# Side-chain requirements of a minibinder for a LuxR-related regulator

The surface covered by the binder was a largely helical face of a LuxR C-terminal-related transcriptional regulator from Vibrio sinus, where exposed hydrophobic side chains lay among arginines and small polar groups. A 70-residue minibinder met this face with its second and third helices. All structures and binding effects described here were computed, and none was measured experimentally.

Target sequence: MSLVNKTKKVRLLVMDEQPLNYHGIKSLLSTFQQIEVIGLVKSGLDACSSYRTYQPDVILIDLQLPGMRGIDVIKTILSRWPNTIFLCHTAIFEEYKIIEAMSAGAKGYILKTSSPSVILEALHSVLKNKRFIDPSVKLNAVTTTSLRQALRPSGLTPREIQILKLISEGFKNKQIADLLTISLKTVQTHRLNLMKKLEAHNAAQLVHWARRIGLH

Starting binder sequence: MLSEEEKQKFIEYASSTLRDFKKKLDENPSEDLELDMAIFLYDAAEIMIKLDFSEDQLDEVFDVYDEAMQ

Here is the predicted structure of the unmutated complex.
């Protein structure tokens, strides 16, 4: 008496502060044998530990996640697990945020105002390794004015650039302190400020930044 | 510190890349290619802003994008 075929399911993790959204996703996907909703993460601070626990194939993420910005969650997880599929599901509709998410490595972006059928279409596309943008979005509406305003963080100081370069060349904090004739504590302070300005959360992201901007 | 010469090389790279996107889009319009172009502009702008390029230098690259998307 074995009438049930067992198939490997896609493991979907939801990262969203609001349990109502999680329950809506579970209800939407409840009749689909191919996809299992395996958990809920309500804070960006729990993202990496939850990734290890749940071992997801796909993450459906709200960019307005507390604790750590959703964009930074995407960057952090992809720096460690680059094959992870991120699908954004969020109320944020500004085109520059969509571009920011896709630049961070998201495979898709869905507006919470769209019908549930759009989620199913997006899942179908991203599981085939195709990018998906909510059909209601017009990418030609991206303006340089909105990008300029969105990207105006403070620049790095000359000392921070020096330290970033030395980090990328493999020098340890004590070696940097000796080379620059400053205290170890001062190196650590510059490193923290550098990490804040670049929105970097680990040393690997700092090395990535140095390579991205041509410091060798 | 990035020299003005190094900044100018980056501006030329970014501008040339955006013009290559425009050429490809004129030959074969594609939403996926438009997305790639917008992502590239975002990445280039982030570099220029964080490395303290002047407003005129930003305008040079943004004007290439704006012209291409007209």
């Amino acid at each position: 008496m074995s009438l049930v075929n067992k198939t490997k399911k896609v493991r979907l993790l939801v990262m969203d502060e609001q349990p109502l959204n999680y329950h809506g996703i579970k209800s939407l996907l409840s009749t689909f044998q191919q996809i299992e909703v395996i958990g809920l993460v309500k804070s960006g601070l729990d993202a990496c530990s939850s990734y290890r626990t749940y071992q997801p194939d796909v993450i459906l993420i709200d960019l307005q996640l507390p604790g750590m910005r959703g964009i930074d969650v995407i960057k952090t997880i992809l720096s460690r697990w680059p094959n992870t599929i991120f699908l954004c599901h969020t109320a944020i509709f500004e085109e520059y945020k969509i571009i920011e998410a896709m630049s961070a490595g998201a495979k898709g972006y869905i507006l919470k105002t769209s019908s549930p059928s759009v989620i199913l279409e997006a899942l179908h596309s991203v599981l085939k390794n195709k990018r998906f943008i909510d059909p209601s979005v017009k990418l030609n509406a991206v303006t340089t004015t909105s990008l300029r305003q969105a990207l105006r963080p403070s620049g790095l100081t000359p000392r921070e650039i020096q330290i970033l370069k030395l980090i990328s060349e493999g020098f340890k904090n004590k070696q940097i302190a000796d080379l620059l004739t400053i205290s170890l504590k001062t190196v650590q302070t510059h490193r923290l400020n550098l990490m804040k300005k670049l929105e970097a959360h680990n040393a690997a992201q700092l090395v990535h930044w140095a390579r991205r901007i041509g410091l060798h | 510190m990035l020299s003005e010469e190094e900044k100018q090389k980056f501006i030329e790279y970014a501008s040339s890349t955006l013009r290559d996107f425009k050429k490809k889009l004129d030959e074969n319009p594609s939403e996926d290619l438009e997305l790639d172009m917008a992502i590239f502009l975002y990445d280039a702008a982030e570099i220029m802003i964080k490395l303290d390029f002047s407003e005129d230098q930003l305008d040079e690259v943004f004007d290439v994008y704006d012209e291409a998307m007209q």

Each mutant was built on the best design so far and compared with it. Every residue cited with a number up to 70 belongs to the binder, and every higher number to the target.

## 1. Mutant E46W

Relative to the starting design, E46W did not appreciably alter the predicted association. In helix 2, E46 had only grazed target L151, whereas tryptophan packed against it in a shifted pose. The added contact brought no clear benefit, and the swap was not kept.

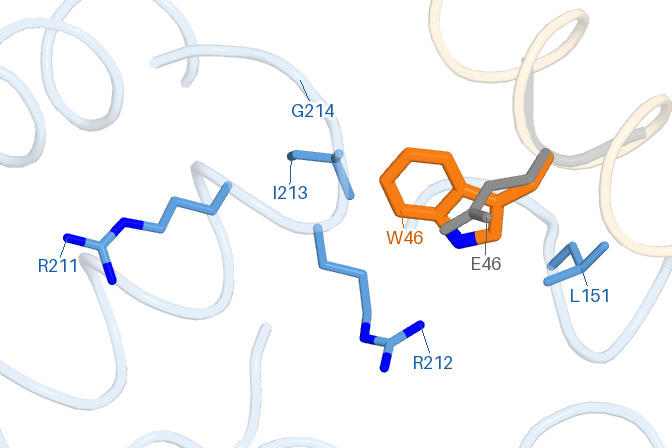
E46W near target L151 and R211 to G214, with the old side chain gray, the new one orange and target residues blue. Here and below, any dashes link polar atoms that lie close in one sampled model; the text counts only contacts that most of the models share.

## 2. Mutant E31Y+Y42E+K50Y+E55A

For E31Y+Y42E+K50Y+E55A, predicted binding worsened greatly, and the binder could not be placed reliably. E31 and K50 had made no stable contacts. Y42, however, had rested on target I99, E100, L147 and L151 and hydrogen-bonded to E100, while E55 had paired with R148 and R152. A carboxylate beside E100 was a plausible liability, although no swap was isolated.

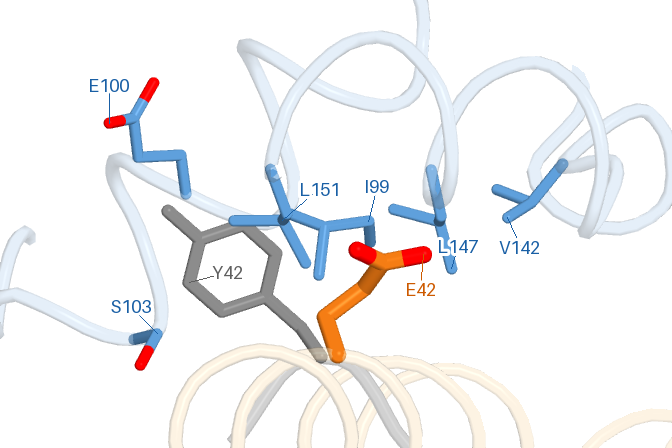
Y42E among target I99, E100, L147 and L151.

## 3. Mutant D36S+Y42F+E55Q+Y65G

Engineered into the starting design, D36S+Y42F+E55Q+Y65G sharply loosened modelled binding, leaving no dependable pose. The swaps removed the charges that had paired D36 with target R131 and E55 with R148 and R152, the hydroxyl of Y42, and the ring that Y65 had laid on T144. Any of these losses could have contributed.

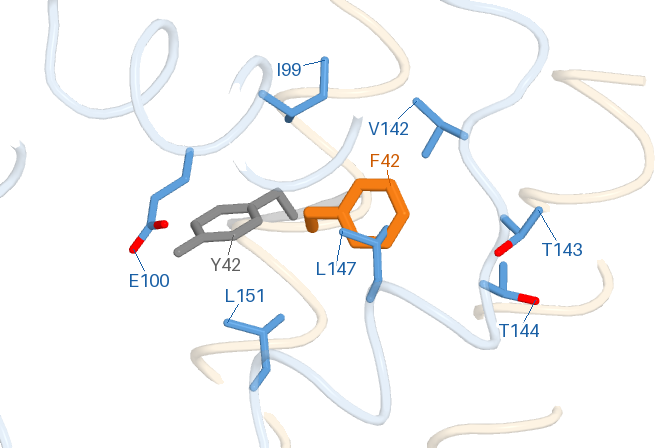
Y42F near target I99, E100, L147 and L151.

## 4. Mutant I47V

Against the starting design, I47V likely tied on predicted binding. Neither side chain at this helix 2 position engaged the target consistently, so removing a methyl group presumably mattered little. I47 was retained.

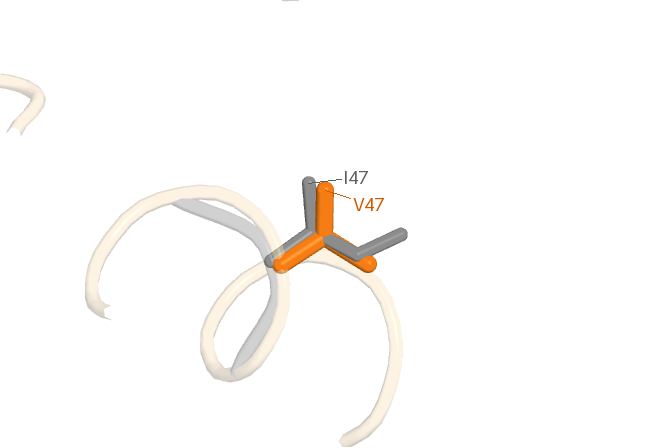
I47V, with no target residue close enough to be drawn.

## 5. Mutant L58I

Our model suggested that L58I left recognition of the target essentially unaffected. The helix 3 leucine had brushed target R148 and R152. Isoleucine lost that marginal contact, while binder F62 gained packing on L147. The swap was not adopted.

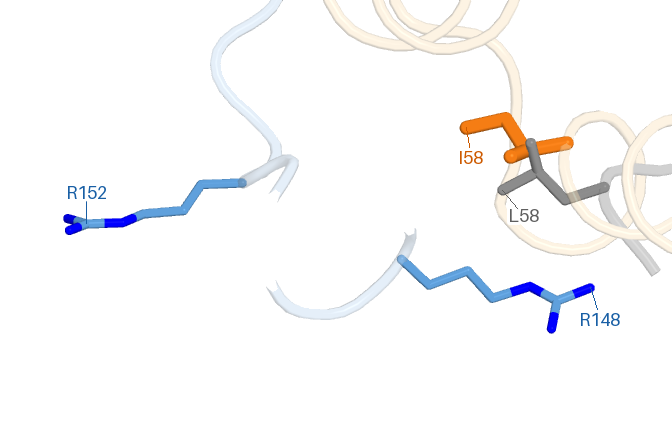
L58I beside target R148 and R152.

## 6. Mutant K50E

Under K50E, predicted binding was better, and this mutant became the best design so far. The pose shifted, but neither residue at this helix 2 position held a lasting contact, so direct interactions did not explain the gain. A more negative binder may have suited the arginines of this face.

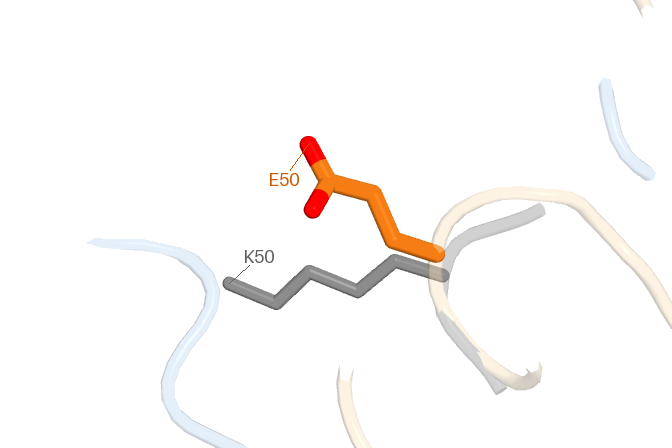
K50E, with no target residue within drawing distance.

## 7. Mutant F62V

Relative to the K50E design, F62V weakened the computed association and was discarded. F62, in helix 3, had packed on target R148, whereas valine only skimmed V142, T143, T144 and L147. The binder moved, Y65 left T144, and D63 and D66 lost their salt bridges to R148. Valine was probably too short to replace the ring.

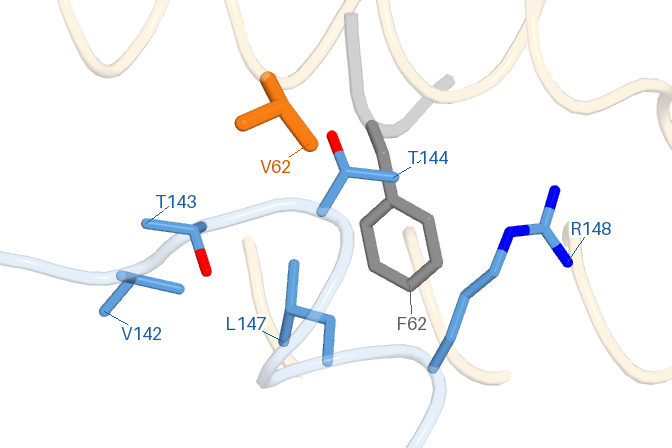
F62V near target V142 to T144, L147 and R148.

## 8. Mutant D36Q

With D36Q, predicted binding worsened drastically, and no credible pose remained. D36, in helix 2, had formed a salt bridge with target R131. Glutamine can hydrogen-bond but is longer and uncharged, so this lone swap suggested that the short carboxylate anchored the helix.

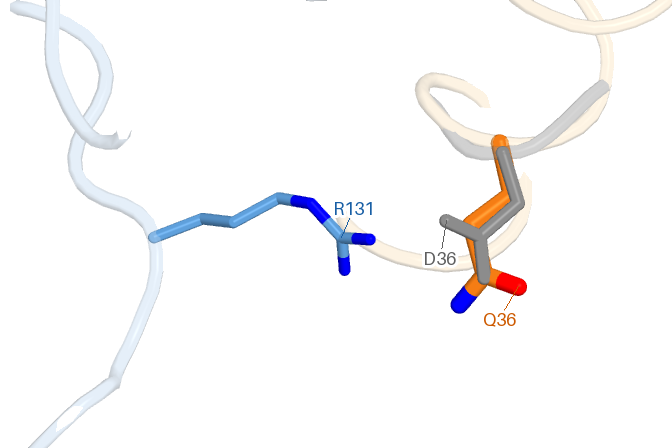
D36Q opposite target R131.

## 9. Mutant E34R

Introduced into the K50E design, E34R tightened modelled binding and was carried forward. The contacts offered no explanation: E34 had packed on target N140 from helix 2, arginine found no regular partner, and D63 and D66 lost their salt bridges to R148. Those bridges were apparently dispensable, and binder net charge alone could not account for the gains.

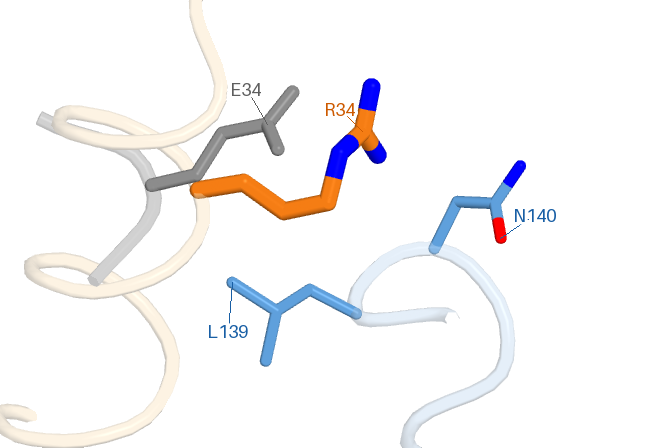
E34R near target L139 and N140.

## 10. Mutant E31T+D43R+L58I+D59W

Against the best design so far, now K50E+E34R, E31T+D43R+L58I+D59W likely lost on predicted binding. Position 31 still grazed target L139, and position 58 lost its faint contact with R148. R43 kept the hydrogen bond of D43 to S103, adding packing and a backbone bond there. W59 lay against R148 and R152 but gave up the salt bridge of D59 to R148, a possible cost that was not isolated.

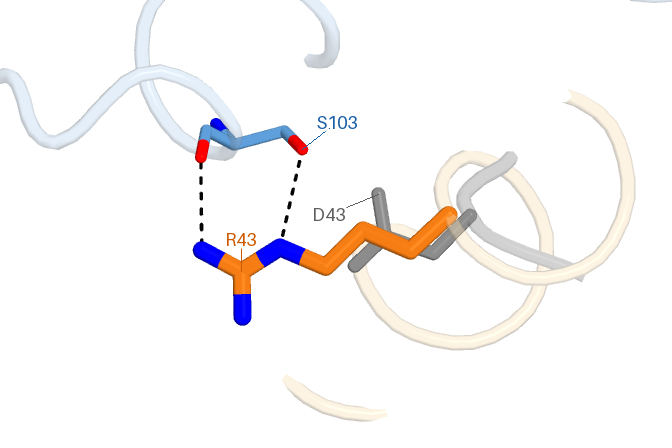
D43R beside target S103.

## 11. Mutant D36R+Y42H+E46F+I49G

Our model suggested that D36R+Y42H+E46F+I49G severely hindered recognition, with no trustworthy placement of the binder. Position 36 now offered a positive charge to its former partner, target R131, which may have sufficed given the result for D36Q. The other swaps altered Y42, E46 and I49, all previously packed on L151, and their effects could not be separated.

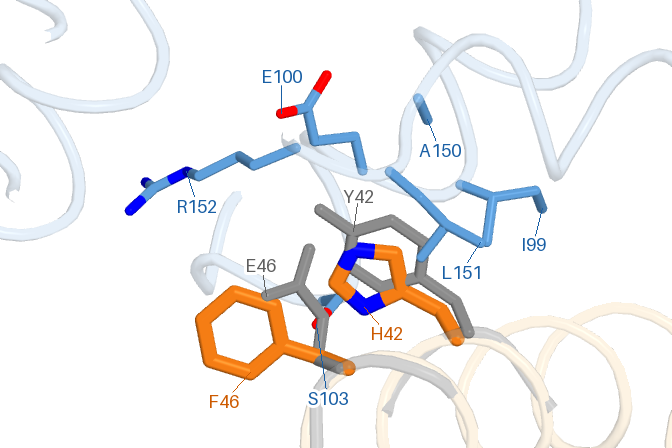
Y42H and E46F near target I99, E100, S103 and L151.

## 12. Mutant E31D

Under E31D, predicted binding was about the same, and the swap was not kept at this stage. Both acids lay at the fringe of target L139. Elsewhere, E55 gained a salt bridge to R148 and Y42 lost its hydrogen bond to E100, with no evident net effect.

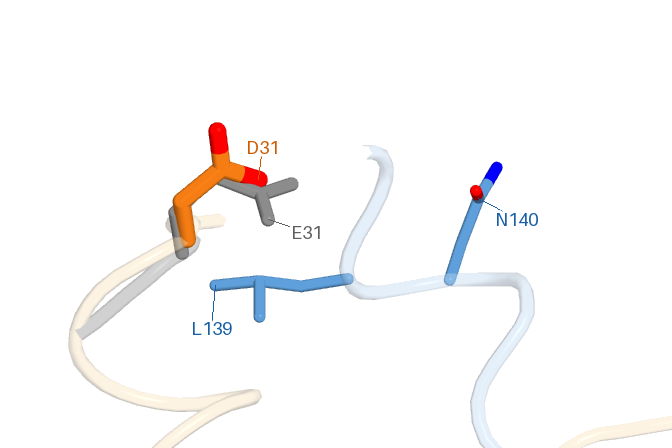
E31D near target L139 and N140.

## 13. Mutant F62N

Relative to the best design so far, F62N weakened the predicted association. Phenylalanine had spanned target T144 and R148, but asparagine reached only T144. Binder Y65 and D66 also lost their hold on T144, although M69 gained contact with N140. As with valine, a smaller side chain appeared to undermine the seating of helix 3.

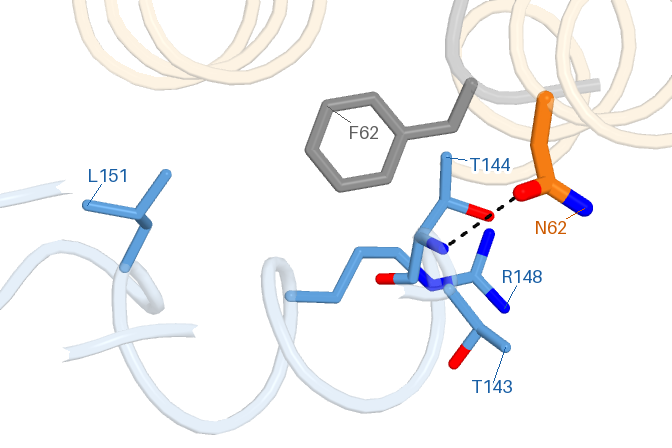
F62N near target T143, T144, R148 and L151.

## 14. Mutant L41W

In the case of L41W, computed binding worsened. L41, in helix 2, had packed on target L147, and tryptophan extended to V142 and T144, hydrogen-bonding to the V142 backbone. In the shifted pose, E6 paired with K165 and Y42 met Y96 and L147, but Y42 lost its contacts with S103 and its hydrogen bond to E100, and D59 lost its bridge to R148. The bulky indole seemed to displace more useful interactions than it supplied.

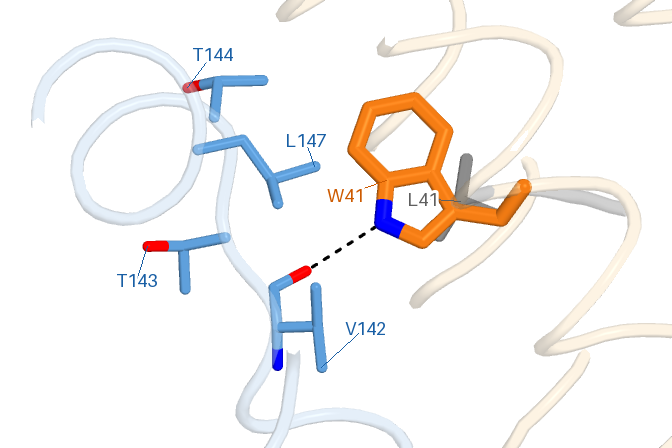
L41W against target V142 to T144 and L147.

## 15. Mutant E31D+E46M+I49V+E55Y

Built into K50E+E34R, E31D+E46M+I49V+E55Y tightened predicted binding and gave the new best design so far. D31 packed on target L139, and M46 and V49 maintained contact with L151. E55, in helix 3, had by then only grazed R148, whereas Y55 hydrogen-bonded to the L151 backbone and packed on L151, R152, P153, R212 and I213. As the pose shifted, Y42 exchanged L151 for L147, F62 reached L147, and D59 paired with R152. Tyrosine, offering both a broad ring and a hydroxyl, was a plausible contributor, but the gain belonged to the combination.

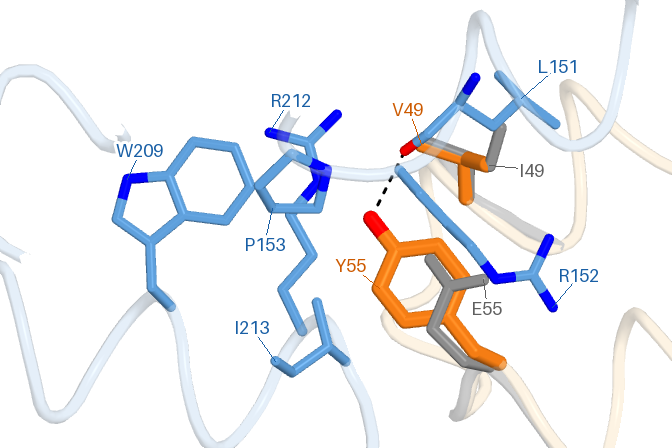
E55Y and I49V near target L151 to P153, R212 and I213.

## 16. Mutant D36L+D52S+Y55F+D63N

Against this updated design, D36L+D52S+Y55F+D63N likely lost by a wide margin on predicted binding. L36 scarcely reached target R131, and binder D32 lost its backbone hydrogen bond to that arginine. F55 kept only its packing on L151 and R152, N63 reduced a salt bridge with R148 to a hydrogen bond, and loop residue S52 lost slight contact with R211 and R212. The removal of D36 again accompanied a large decline, so the value of the Y55 hydroxyl remained unresolved.

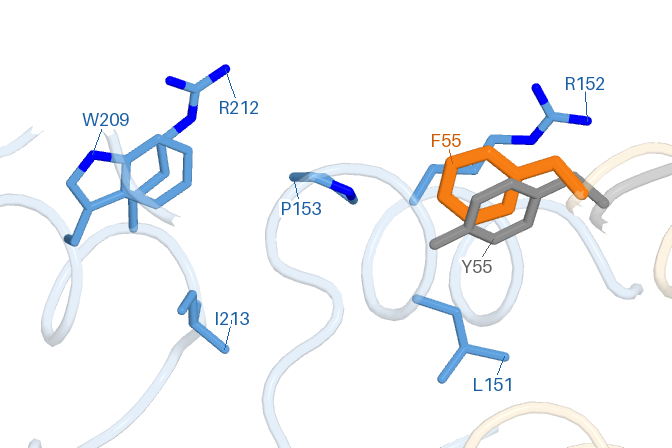
Y55F near target L151 to P153, R212 and I213.

## 17. Mutant F62Q

Our model suggested that F62Q strongly hindered recognition. F62 had packed across target T144, L147, R148 and L151. Glutamine hydrogen-bonded to the side chain and backbone of T144 but contacted none of the others. The binder shifted, and D31 and R34 lost their packing around L139 and N140. Polar bonds apparently could not substitute for a broad nonpolar surface.

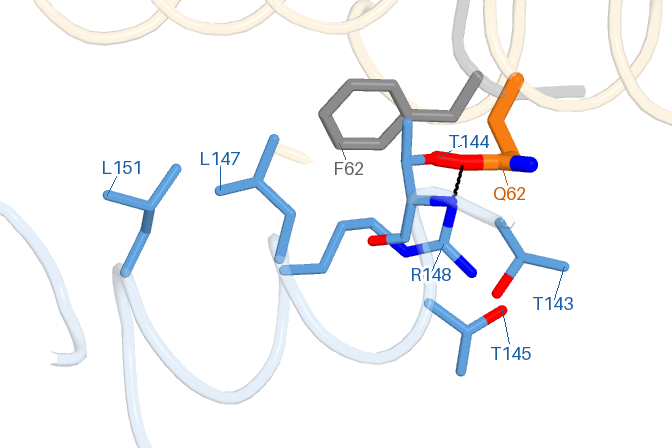
F62Q near target T144, L147, R148 and L151.

## What the predictions favored

The best design overall carried E31D+E34R+E46M+I49V+K50E+E55Y. It had a confidently modelled interface and was predicted to bind far better than the starting design.

Final binder sequence: MLSEEEKQKFIEYASSTLRDFKKKLDENPSDDLRLDMAIFLYDAAMIMVELDFSYDQLDEVFDVYDEAMQ

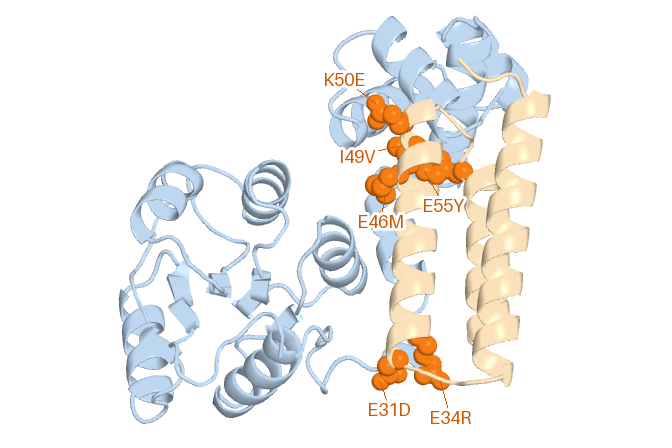
The final complex, with the target pale blue, the binder pale orange and side chains differing from the start as orange spheres.

The predictions most clearly favored aspartate at binder position 36, joining D32 against target R131, and a large hydrophobic ring at 62, over T144, L147, R148 and L151. Every replacement of D36 accompanied a large predicted loss, and valine, asparagine and glutamine each fell short of F62.

Between these anchors, the favored design placed nonpolar L35, A38 and I39 over the target patch around I99 and M102, Y42 against I99, E100 and L147, and M46 and V49 on L151. Y55 reached toward P153, R212 and I213, while D59, D63 and D66 complemented R148. These assignments were less certain, since they rested on modelled contacts or combined swaps. E50 and R34 were each favored individually, for reasons the contacts left open.

The predictions argued against removing the charge at 36, making 62 small or polar, and crowding 41 with tryptophan, whose added contacts came at the expense of the existing fit.